# Side-chain substitutions in a nanobody designed against an ImmA/IrrE family metallo-endopeptidase

Target, an ImmA/IrrE family metallo-endopeptidase sequence from Mogibacterium: MTRYEKLLAEYEDRVSVYERPSLIDGFIIDDCILINTHLTESEKLCILAEELGHYETSVGDLTFLDSIPKLKQEYRARKWGIEKICPYSTIQTAISNGCSNVYELSEELDLSVNFLNEALRYYNFI

Starting nanobody (VHH): QVQLQESGGGLVQAGGSLRLSCAASGSNVSNGVMGWYRQAPGKQREFVAISYLESTQYAGSVKGRFTISRDNAKNTVYLQMNSLEPEDTAVYYCNVETPLGDYWGQGTQVTVSA

A model of the two together, with the target as the first chain:
């Protein structure tokens, strides 16, 4: 099973995930996630992790969107997704094994370049 | 552990300006969400302004009058407050959330007299 398929299976009882052609990479409404079917497997994994971040970090959220500023909500969702599929130690190990740029990390970790740039900034590597 | 030191509060007449500073120590906070909240007497703490990476967000009541900025080299966030109104009177709190945790300053009093 791919990393994407494993993550789908982990959440099959809690969220519904749909793959469709789309102009955007993905989005979530309540417990329904849409992922652009034209993405690569590694891109789908990264997008799924981000949307699950919104799902998981909205626990305890009432119907009032102004209780937490939108940028803070986005930060917390991003934090969850990064830590879920790209823990700090995973990046450190890849660097120790010889990865010296984001493209080598992307190949080694099977994560999109865009997601890895976000993770590297999140962990203060860049 | 991150510690936050706020400064720049005080008494000012309506229409005046103040600049708040919040210096972080203990760790680099440039990867975090940095911002300002305020609490007036008898009211709940409310969002004022936040900065994350290249994005900013303001409460509607301060948009156009307040400006948040960051100096990552000094590990510091600022709030420039212009055209102050008596309704801006509150204790202003600095907040920084990073992968290490969610940190709050002790607050600085801003008082705007009519």
């Amino acid at each position: 099973m791919t990393r994407y398929e494993k993550l789908l299976a982990e959440y099959e009882d809690r969220v519904s995930v749909y793959e469709r052609p789309s102009l955007i990479d993905g989005f979530i409404i309540d417990d329904c996630i849409l992922i652009n079917t034209h993405l690569t497997e590694s891109e789908k994994l990264c997008i799924l992790a981000e949307e699950l971040g919104h799902y998981e970090t909205s626990v305890g959220d009432l119907t009032f969107l102004d209780s937490i500023p939108k940028l803070k909500q986005e930060y917390r969702a991003r934090k969850w997704g990064i830590e879920k599929i790209c823990p700090y130690s995973t990046i450190q190990t890849a660097i120790s094994n010889g990865c010296s740029n984001v493209y080598e990390l992307s190949e080694e970790l099977d994560l999109s370049v865009n997601f890895l740039n976000e993770a590297l900034r999140y962990y203060n590597f860049i | 552990q991150v510690q936050l030191q706020e400064s720049g509060g005080g008494l000012v007449q309506a229409g005046g300006s103040l600049r708040l500073s919040c210096a972080a120590s203990g760790s680099n906070v440039s990867n975090g969400v940095m911002g300002w909240y305020r609490q007036a007497p008898g009211k709940q703490r409310e969002f004022v302004a936040i900065s994350y990476l290249e994005s900013t967000q303001y409460a509607g009541s301060v948009k156009g009058r307040f400006t948040i900025s960051r100096d990552n080299a000094k590990n510091t966030v600022y709030l420039q407050m212009n055209s102050l109104e008596p309704e801006d009177t509150a204790v202003y709190y600095c907040n920084v959330e990073t992968p290490l945790g969610d940190y709050w300053g002790q607050g600085t009093q801003v008082t705007v007299s009519a």

The site comprised a largely helical stretch of the target from P69 to R78, rich in basic and hydrophobic side chains, and a patch around R121 and Y122. Residues are numbered sequentially along each chain, not by an antibody scheme. All structures and binding effects described here were computed, and none was measured in an experiment. Every substitution was in the binder, and each variant was built on and compared with the current lead, initially the starting nanobody.

## CDR2 and CDR3 along the target helix

I50P replaced a CDR2 isoleucine that lay against target P69 and L71. It was predicted to weaken binding severely, and the variant could not be placed reliably on the target. Proline lacks a backbone NH and restricts the chain's geometry, so it may have distorted the strand supporting CDR2.

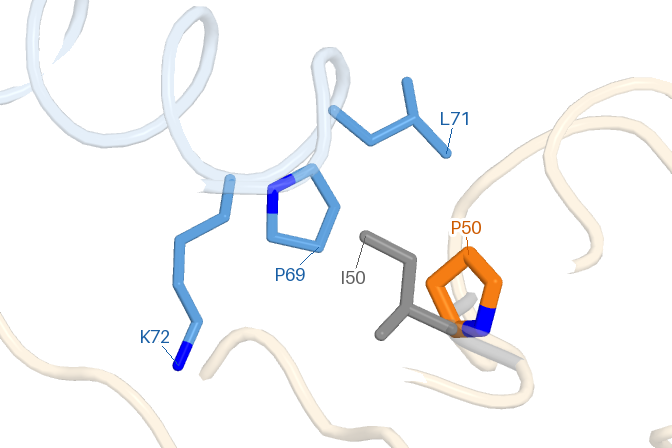
I50P, laid onto the earlier design's pose near target P69, L71 and K72, with the old side chain gray, the new one orange and target residues blue. Here and below, any dashes link polar atoms that lie close in one sampled model; the text counts only contacts that most of the models share.

P99G removed a CDR3 proline that rested on target Y122. Predicted binding was essentially unchanged, and the substitution was not kept. The glycine backbone hydrogen-bonded to target Y75, while binder T98 lost its equivalent bond and binder Q57 lost its packing against target K70. The proline ring apparently contributed little that could not be offset.

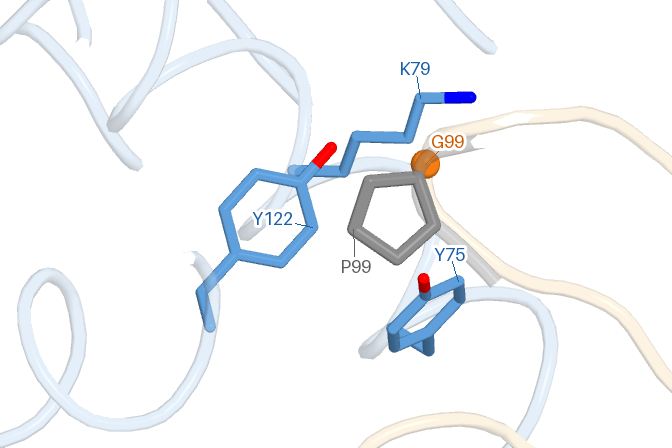
P99G with target Y75, K79 and Y122.

Y52W enlarged a CDR2 tyrosine that contacted target L71 and Y75 and hydrogen-bonded to R78. The substitution was predicted to boost binding, and this variant became the current lead. Tryptophan gave up the hydrogen bond but spread across target L71, E74, Y75 and R78. Its broader ring probably covered the helix face well enough to outweigh that loss and the same T98 and Q57 losses seen with P99G.

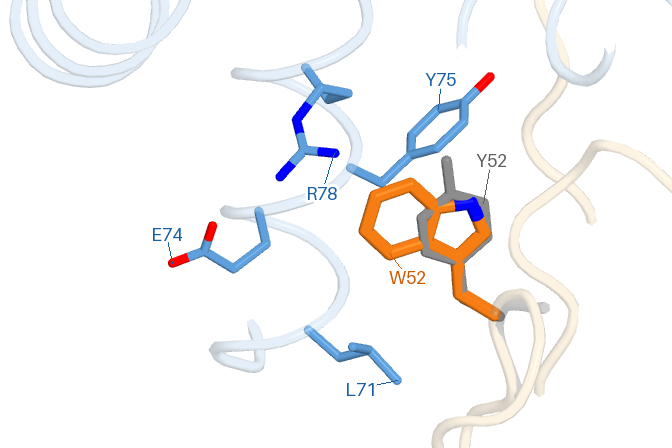
Y52W with target L71, E74, Y75 and R78.

L53Y+E97T altered a CDR2 leucine lying against target R121 and a CDR3 glutamate that formed salt bridges with K72 and R76 and touched Y75. The pair was predicted to strengthen binding and was carried forward. Y53 stayed against R121, while T97 hydrogen-bonded to K72 and retained the Y75 contact. Binder E54 gained a salt bridge with target R121, and binder N31 a hydrogen bond to target N124. These gains may have compensated for the salt bridges lost at binder positions 97 and 102, but neither substitution was tested alone.

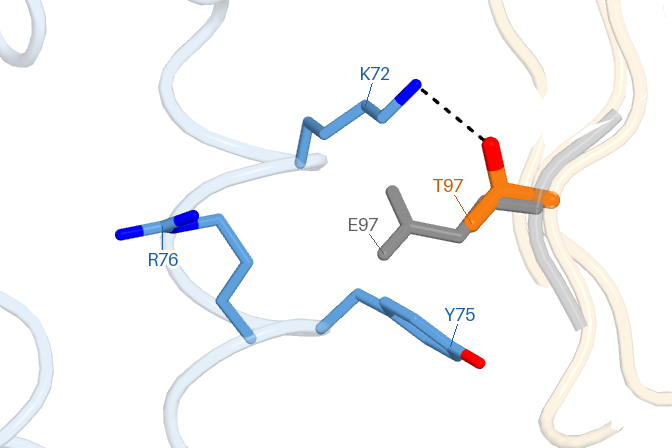
E97T with target K72, Y75 and R76.

## CDR1 and CDR3 between target K72 and N124

N28L+T97F+P99L placed hydrophobic residues at three positions. In CDR1, the N28 backbone had hydrogen-bonded to target N124; T97 had engaged K72 and Y75, and P99 had touched Y122. The predicted effect was strongly negative, with no dependable model of the complex. A bulky nonpolar ring may have fitted poorly among the basic residues around position 97, although any of the substitutions could have contributed.

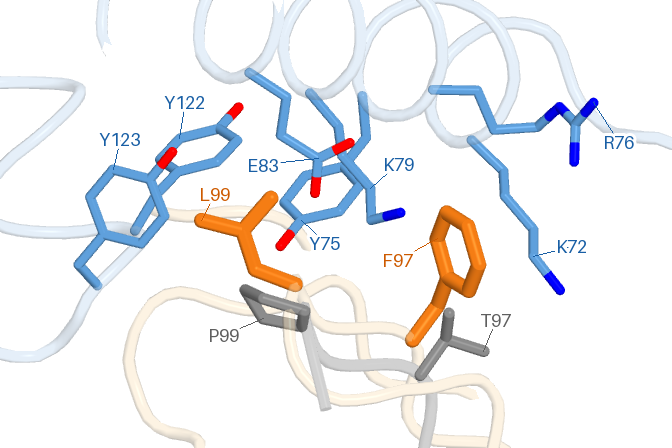
P99L and T97F with target K72, Y75, R76, K79 and Y122.

N28D+T97E+P99Y changed the same residues, which faced target N124, K72 and Y75, and Y122, respectively. This variant was predicted to bind more tightly and took over as the current lead. D28 preserved the backbone bond to N124, and the restored E97 formed salt bridges with K72, R76 and K79. Y99 reached target Y88, Y122, Y123 and N124, while binder N31 shifted from target Y122 to R121. Charge complementarity and wider aromatic packing were both plausible causes, and their shares could not be separated.

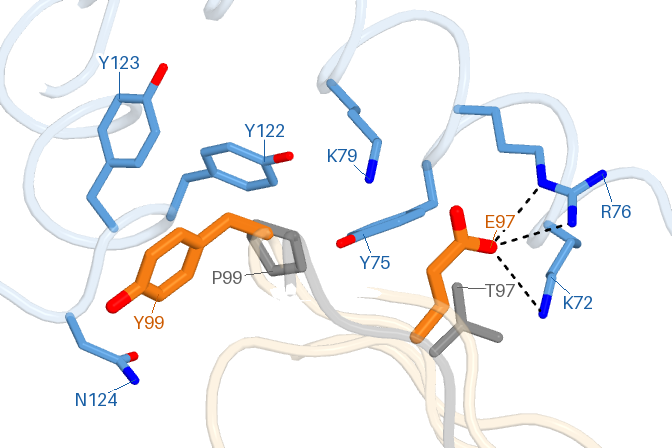
P99Y and T97E with target K72, R76, K79, Y122, Y123 and N124.

## CDR2 and CDR1 around target L71 and N124

I50Y introduced an aromatic ring where isoleucine now contacted target P69, L71 and K72. Predicted binding stayed about the same, so I50 was retained. Tyrosine kept those contacts and added a hydrogen bond to K72, but binder V33 lost contact with K72 and E97 lost its salt bridge with target K79. The gain and losses may have cancelled.

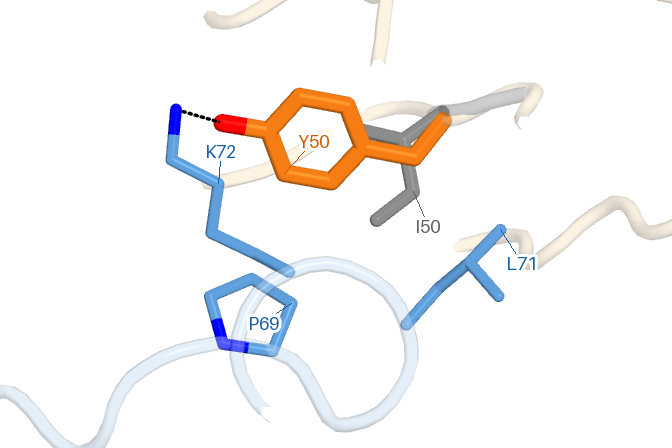
I50Y with target P69, L71 and K72.

S27D added a negative charge at a CDR1 serine that only grazed target N124. The predicted effect was neutral, and the substitution was set aside. Aspartate was just as peripheral, which probably left its charge without a close partner.

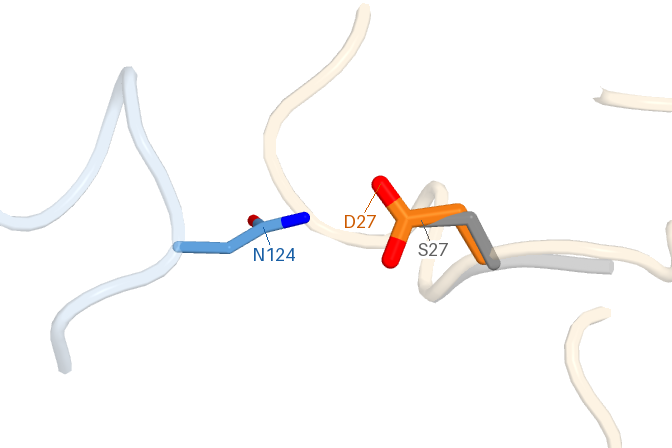
S27D with target N124.

## The aromatic positions in CDR3 and CDR2

I50M+N95Y+Y99F altered the isoleucine against target P69, L71 and K72, a CDR3 asparagine hydrogen-bonded to K72, and the tyrosine against Y88 and Y122 to N124. The variant was a poorer predicted binder and was dropped. M50 kept the isoleucine's contacts, and Y95 both bonded to and leaned on K72, but F99 no longer reached Y88. Binder E97 lost its salt bridge with K72, and T98 its backbone bond to target K79. The larger residue at 95 may have crowded the lysine away from the glutamate.

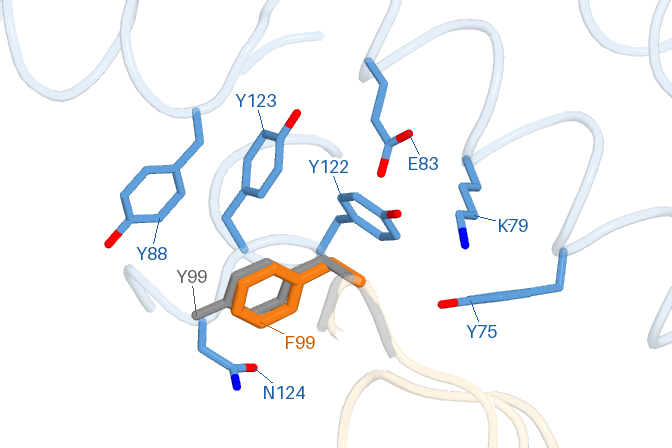
Y99F with target Y88, Y122, Y123 and N124.

D28N+T98Q+Y99F changed residues whose backbones bonded to target N124 (D28) and K79 (T98), together with the tyrosine lying against Y88 and Y122 to N124. The combination was predicted to diminish binding and was not adopted. N28 kept its bond, but Q98 only brushed target Y75 and N124, and F99 lost Y88. Binder E97 also lost its K79 salt bridge. Weaker anchoring of CDR3 at K79 was a possible cause, despite new hydrogen bonds elsewhere, including one from binder Y37 to target K72.

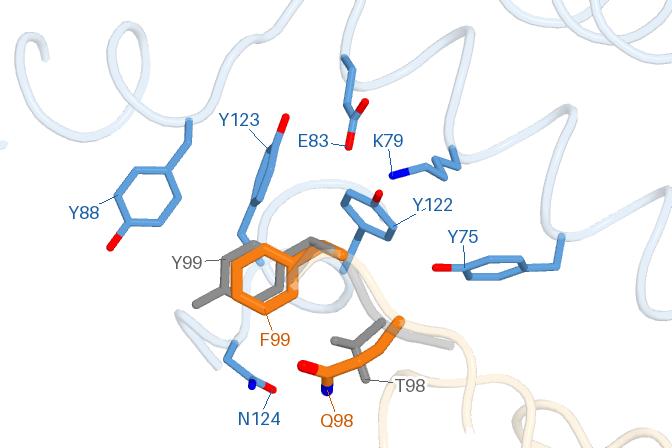
Y99F and T98Q with target Y75, K79, Y88 and Y122 to N124.

D28N+W52K+Y53F replaced the aspartate bonded to target N124, the tryptophan spanning L71, E74, Y75 and R78, and the tyrosine against R121. This variant was predicted to bind more weakly, and the current lead stood. N28 and F53 preserved their predecessors' contacts, whereas K52 touched only L71 and Y75. Reduced coverage of the helix, with a positive charge near R78, was a likely explanation and agreed with the earlier Y52W result.

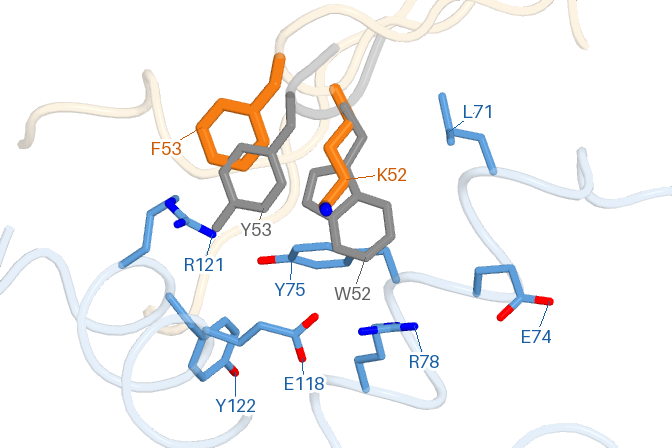
W52K and Y53F with target L71, E74, Y75, R78 and R121.

## The CDR2 rim near target L71

S51L enlarged a serine that had only marginal contact with target L71. No appreciable change in binding was predicted, and serine remained. Leucine came no closer to forming a real contact, and binder Q57 lost its packing against L71. Position 51 therefore seemed poorly placed to use added bulk.

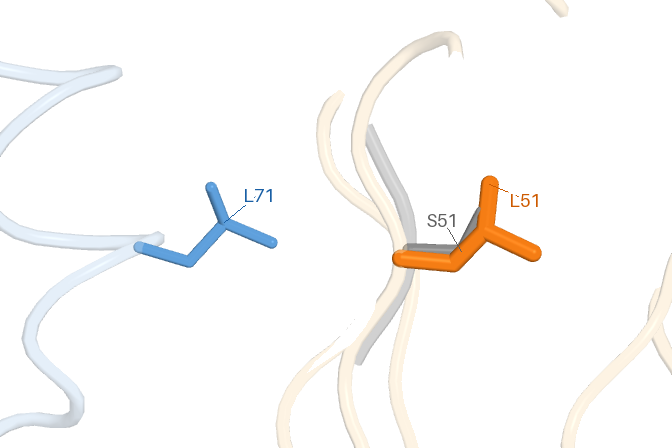
S51L with target L71.

S55K lengthened a serine that sat against target L71. The variant was a comparable predicted binder and did not displace the current lead. Lysine maintained the contact and added a salt bridge with target E74. Such a pair may yield little when it requires ordering a flexible side chain and displacing water.

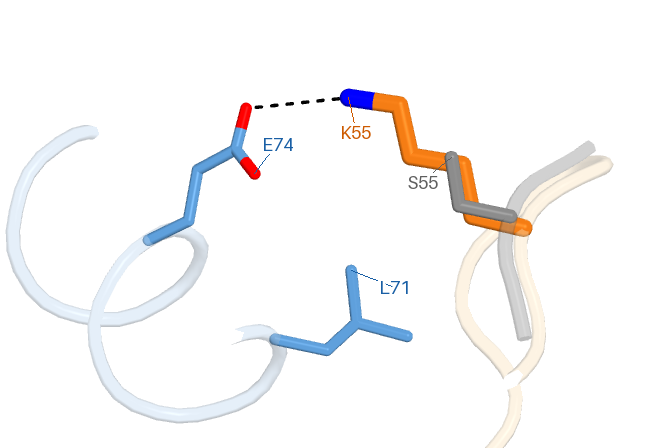
S55K with target L71 and E74.

## CDR1 and CDR3 at the target's C-terminal patch

D28W+N31L+Y99G changed three residues that contacted target N124. N31 had also engaged R121, and Y99 had covered Y88, Y122 and Y123. The predicted effect was negative, and the variant was discarded. W28 and L31 merely skimmed N124, G99 offered only a backbone bond to target Y75, and binder E97 lost its K79 salt bridge. New contacts from binder V29 and S30 apparently could not replace the lost hydrogen bonds and aromatic packing.

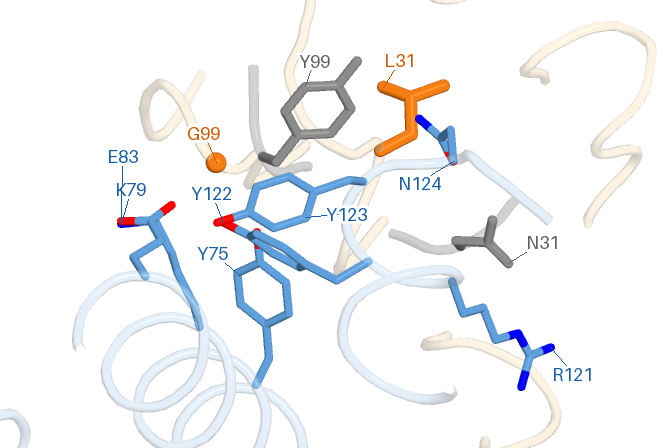
Y99G and N31L with target Y75 and R121 to N124.

N31H+Q57E+Y99F altered the asparagine bonded to target R121 and N124, the CDR2 glutamine bonded to the K70 and L71 backbone, and the tyrosine against Y88 and Y122 to N124. Predicted binding held roughly level, and none of these was retained. H31 lay against R121 and bonded to the backbone of target I126, E57 kept the glutamine's hydrogen bonds, and F99 kept the tyrosine's contacts. Although binder Y53 lost contact with R121, the replacements seemed to perform much the same roles.

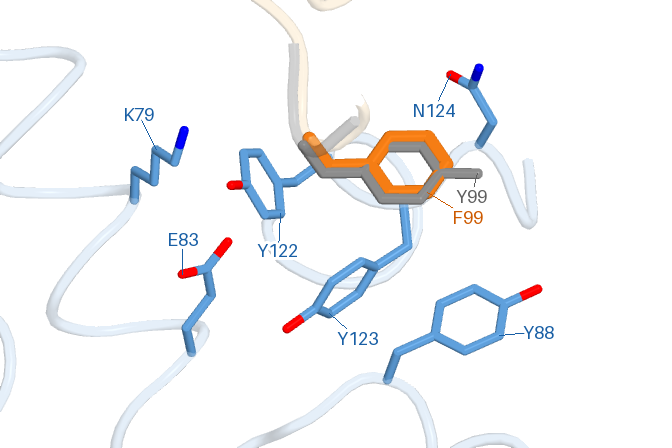
Y99F with target K79, Y88, Y122, Y123 and N124.

N31W+E97I+Y99D replaced the asparagine at target R121 and N124, the glutamate paired with K72, R76 and K79, and the tyrosine on the aromatic patch. Together they were predicted to diminish binding sharply, and no trustworthy binding arrangement emerged. Removing the charge partner of the basic cluster while putting a carboxylate against aromatic rings probably mismatched both surfaces. The bulk of W31 may also have interfered.

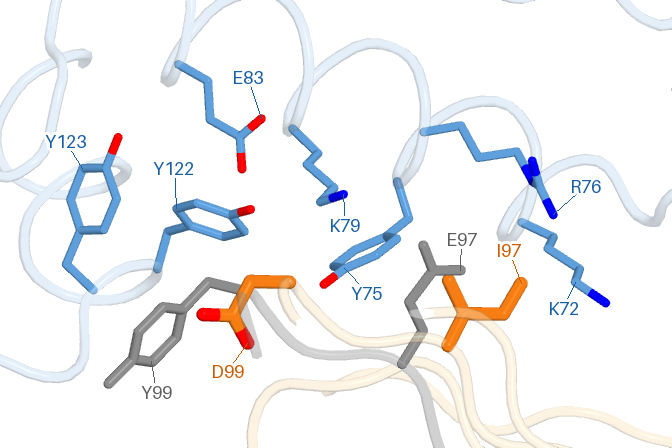
Y99D and E97I with target K72, R76, K79, Y122 and Y123.

Y99F alone removed the hydroxyl from the ring contacting target Y88, Y122, Y123 and N124. It was predicted to leave binding much as it was, and tyrosine was kept. Phenylalanine made the same contacts, suggesting that the hydroxyl was dispensable. The two weaker variants containing Y99F therefore probably owed their predicted losses to the accompanying substitutions.

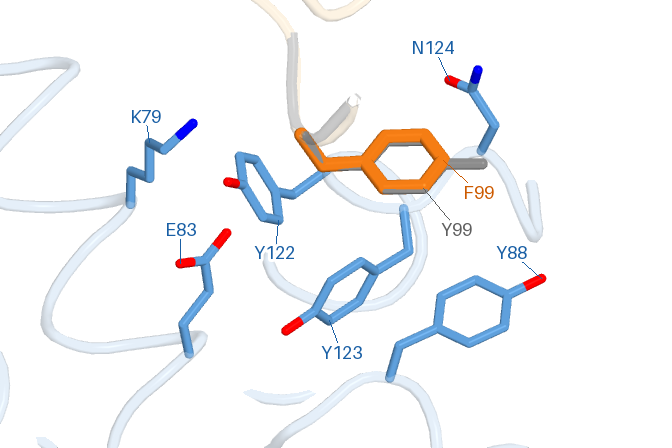
Y99F with target K79, E83, Y88 and Y122 to N124.

## The complex and the target's preferences

The best design carried N28D+Y52W+L53Y+P99Y, with E97 restored. It was predicted to bind far more tightly than the starting nanobody, and its interface was modelled with confidence.

Final sequence: QVQLQESGGGLVQAGGSLRLSCAASGSDVSNGVMGWYRQAPGKQREFVAISWYESTQYAGSVKGRFTISRDNAKNTVYLQMNSLEPEDTAVYYCNVETYLGDYWGQGTQVTVSA

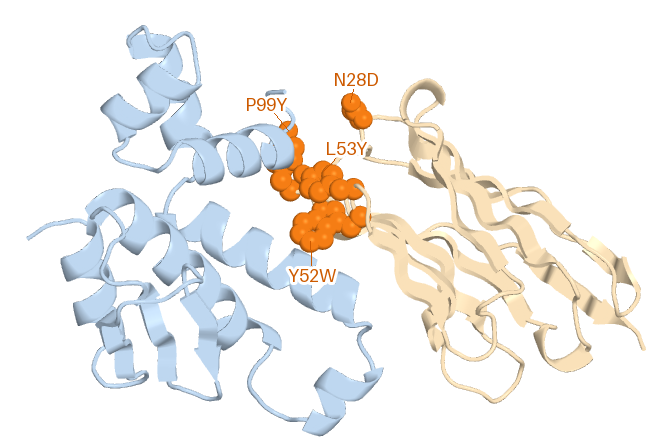
The whole final complex, with the target pale blue, the binder pale orange and side chains that differ from the start shown as orange spheres.

The predictions favored broad aromatic side chains on two target surfaces: tryptophan at binder position 52 across L71, E74, Y75 and R78, and tyrosine or phenylalanine at 99 against Y88 and Y122 to N124. Only the gain at 52 was isolated. Binder Y53 lay against target R121, and isoleucine or tyrosine at 50 served equally well beside target P69 and L71.

At the basic cluster of target K72, R76 and K79, the best design used acidic E97 and D102, supported by N95 and the T98 backbone. Threonine at 97 was also workable, so the glutamate was not essential. Hydrogen-bonding side chains suited binder positions 31 (asparagine or histidine) and 57 (glutamine or glutamate). Every variant that replaced D28 was a poorer predicted binder, though each carried other changes.

The predictions argued against proline at 50 and, on evidence from combined substitutions, against large hydrophobic residues at 97, 28 or 31, lysine at 52 and aspartate at 99. Added charge or bulk at positions 27, 51 and 55 brought no predicted benefit.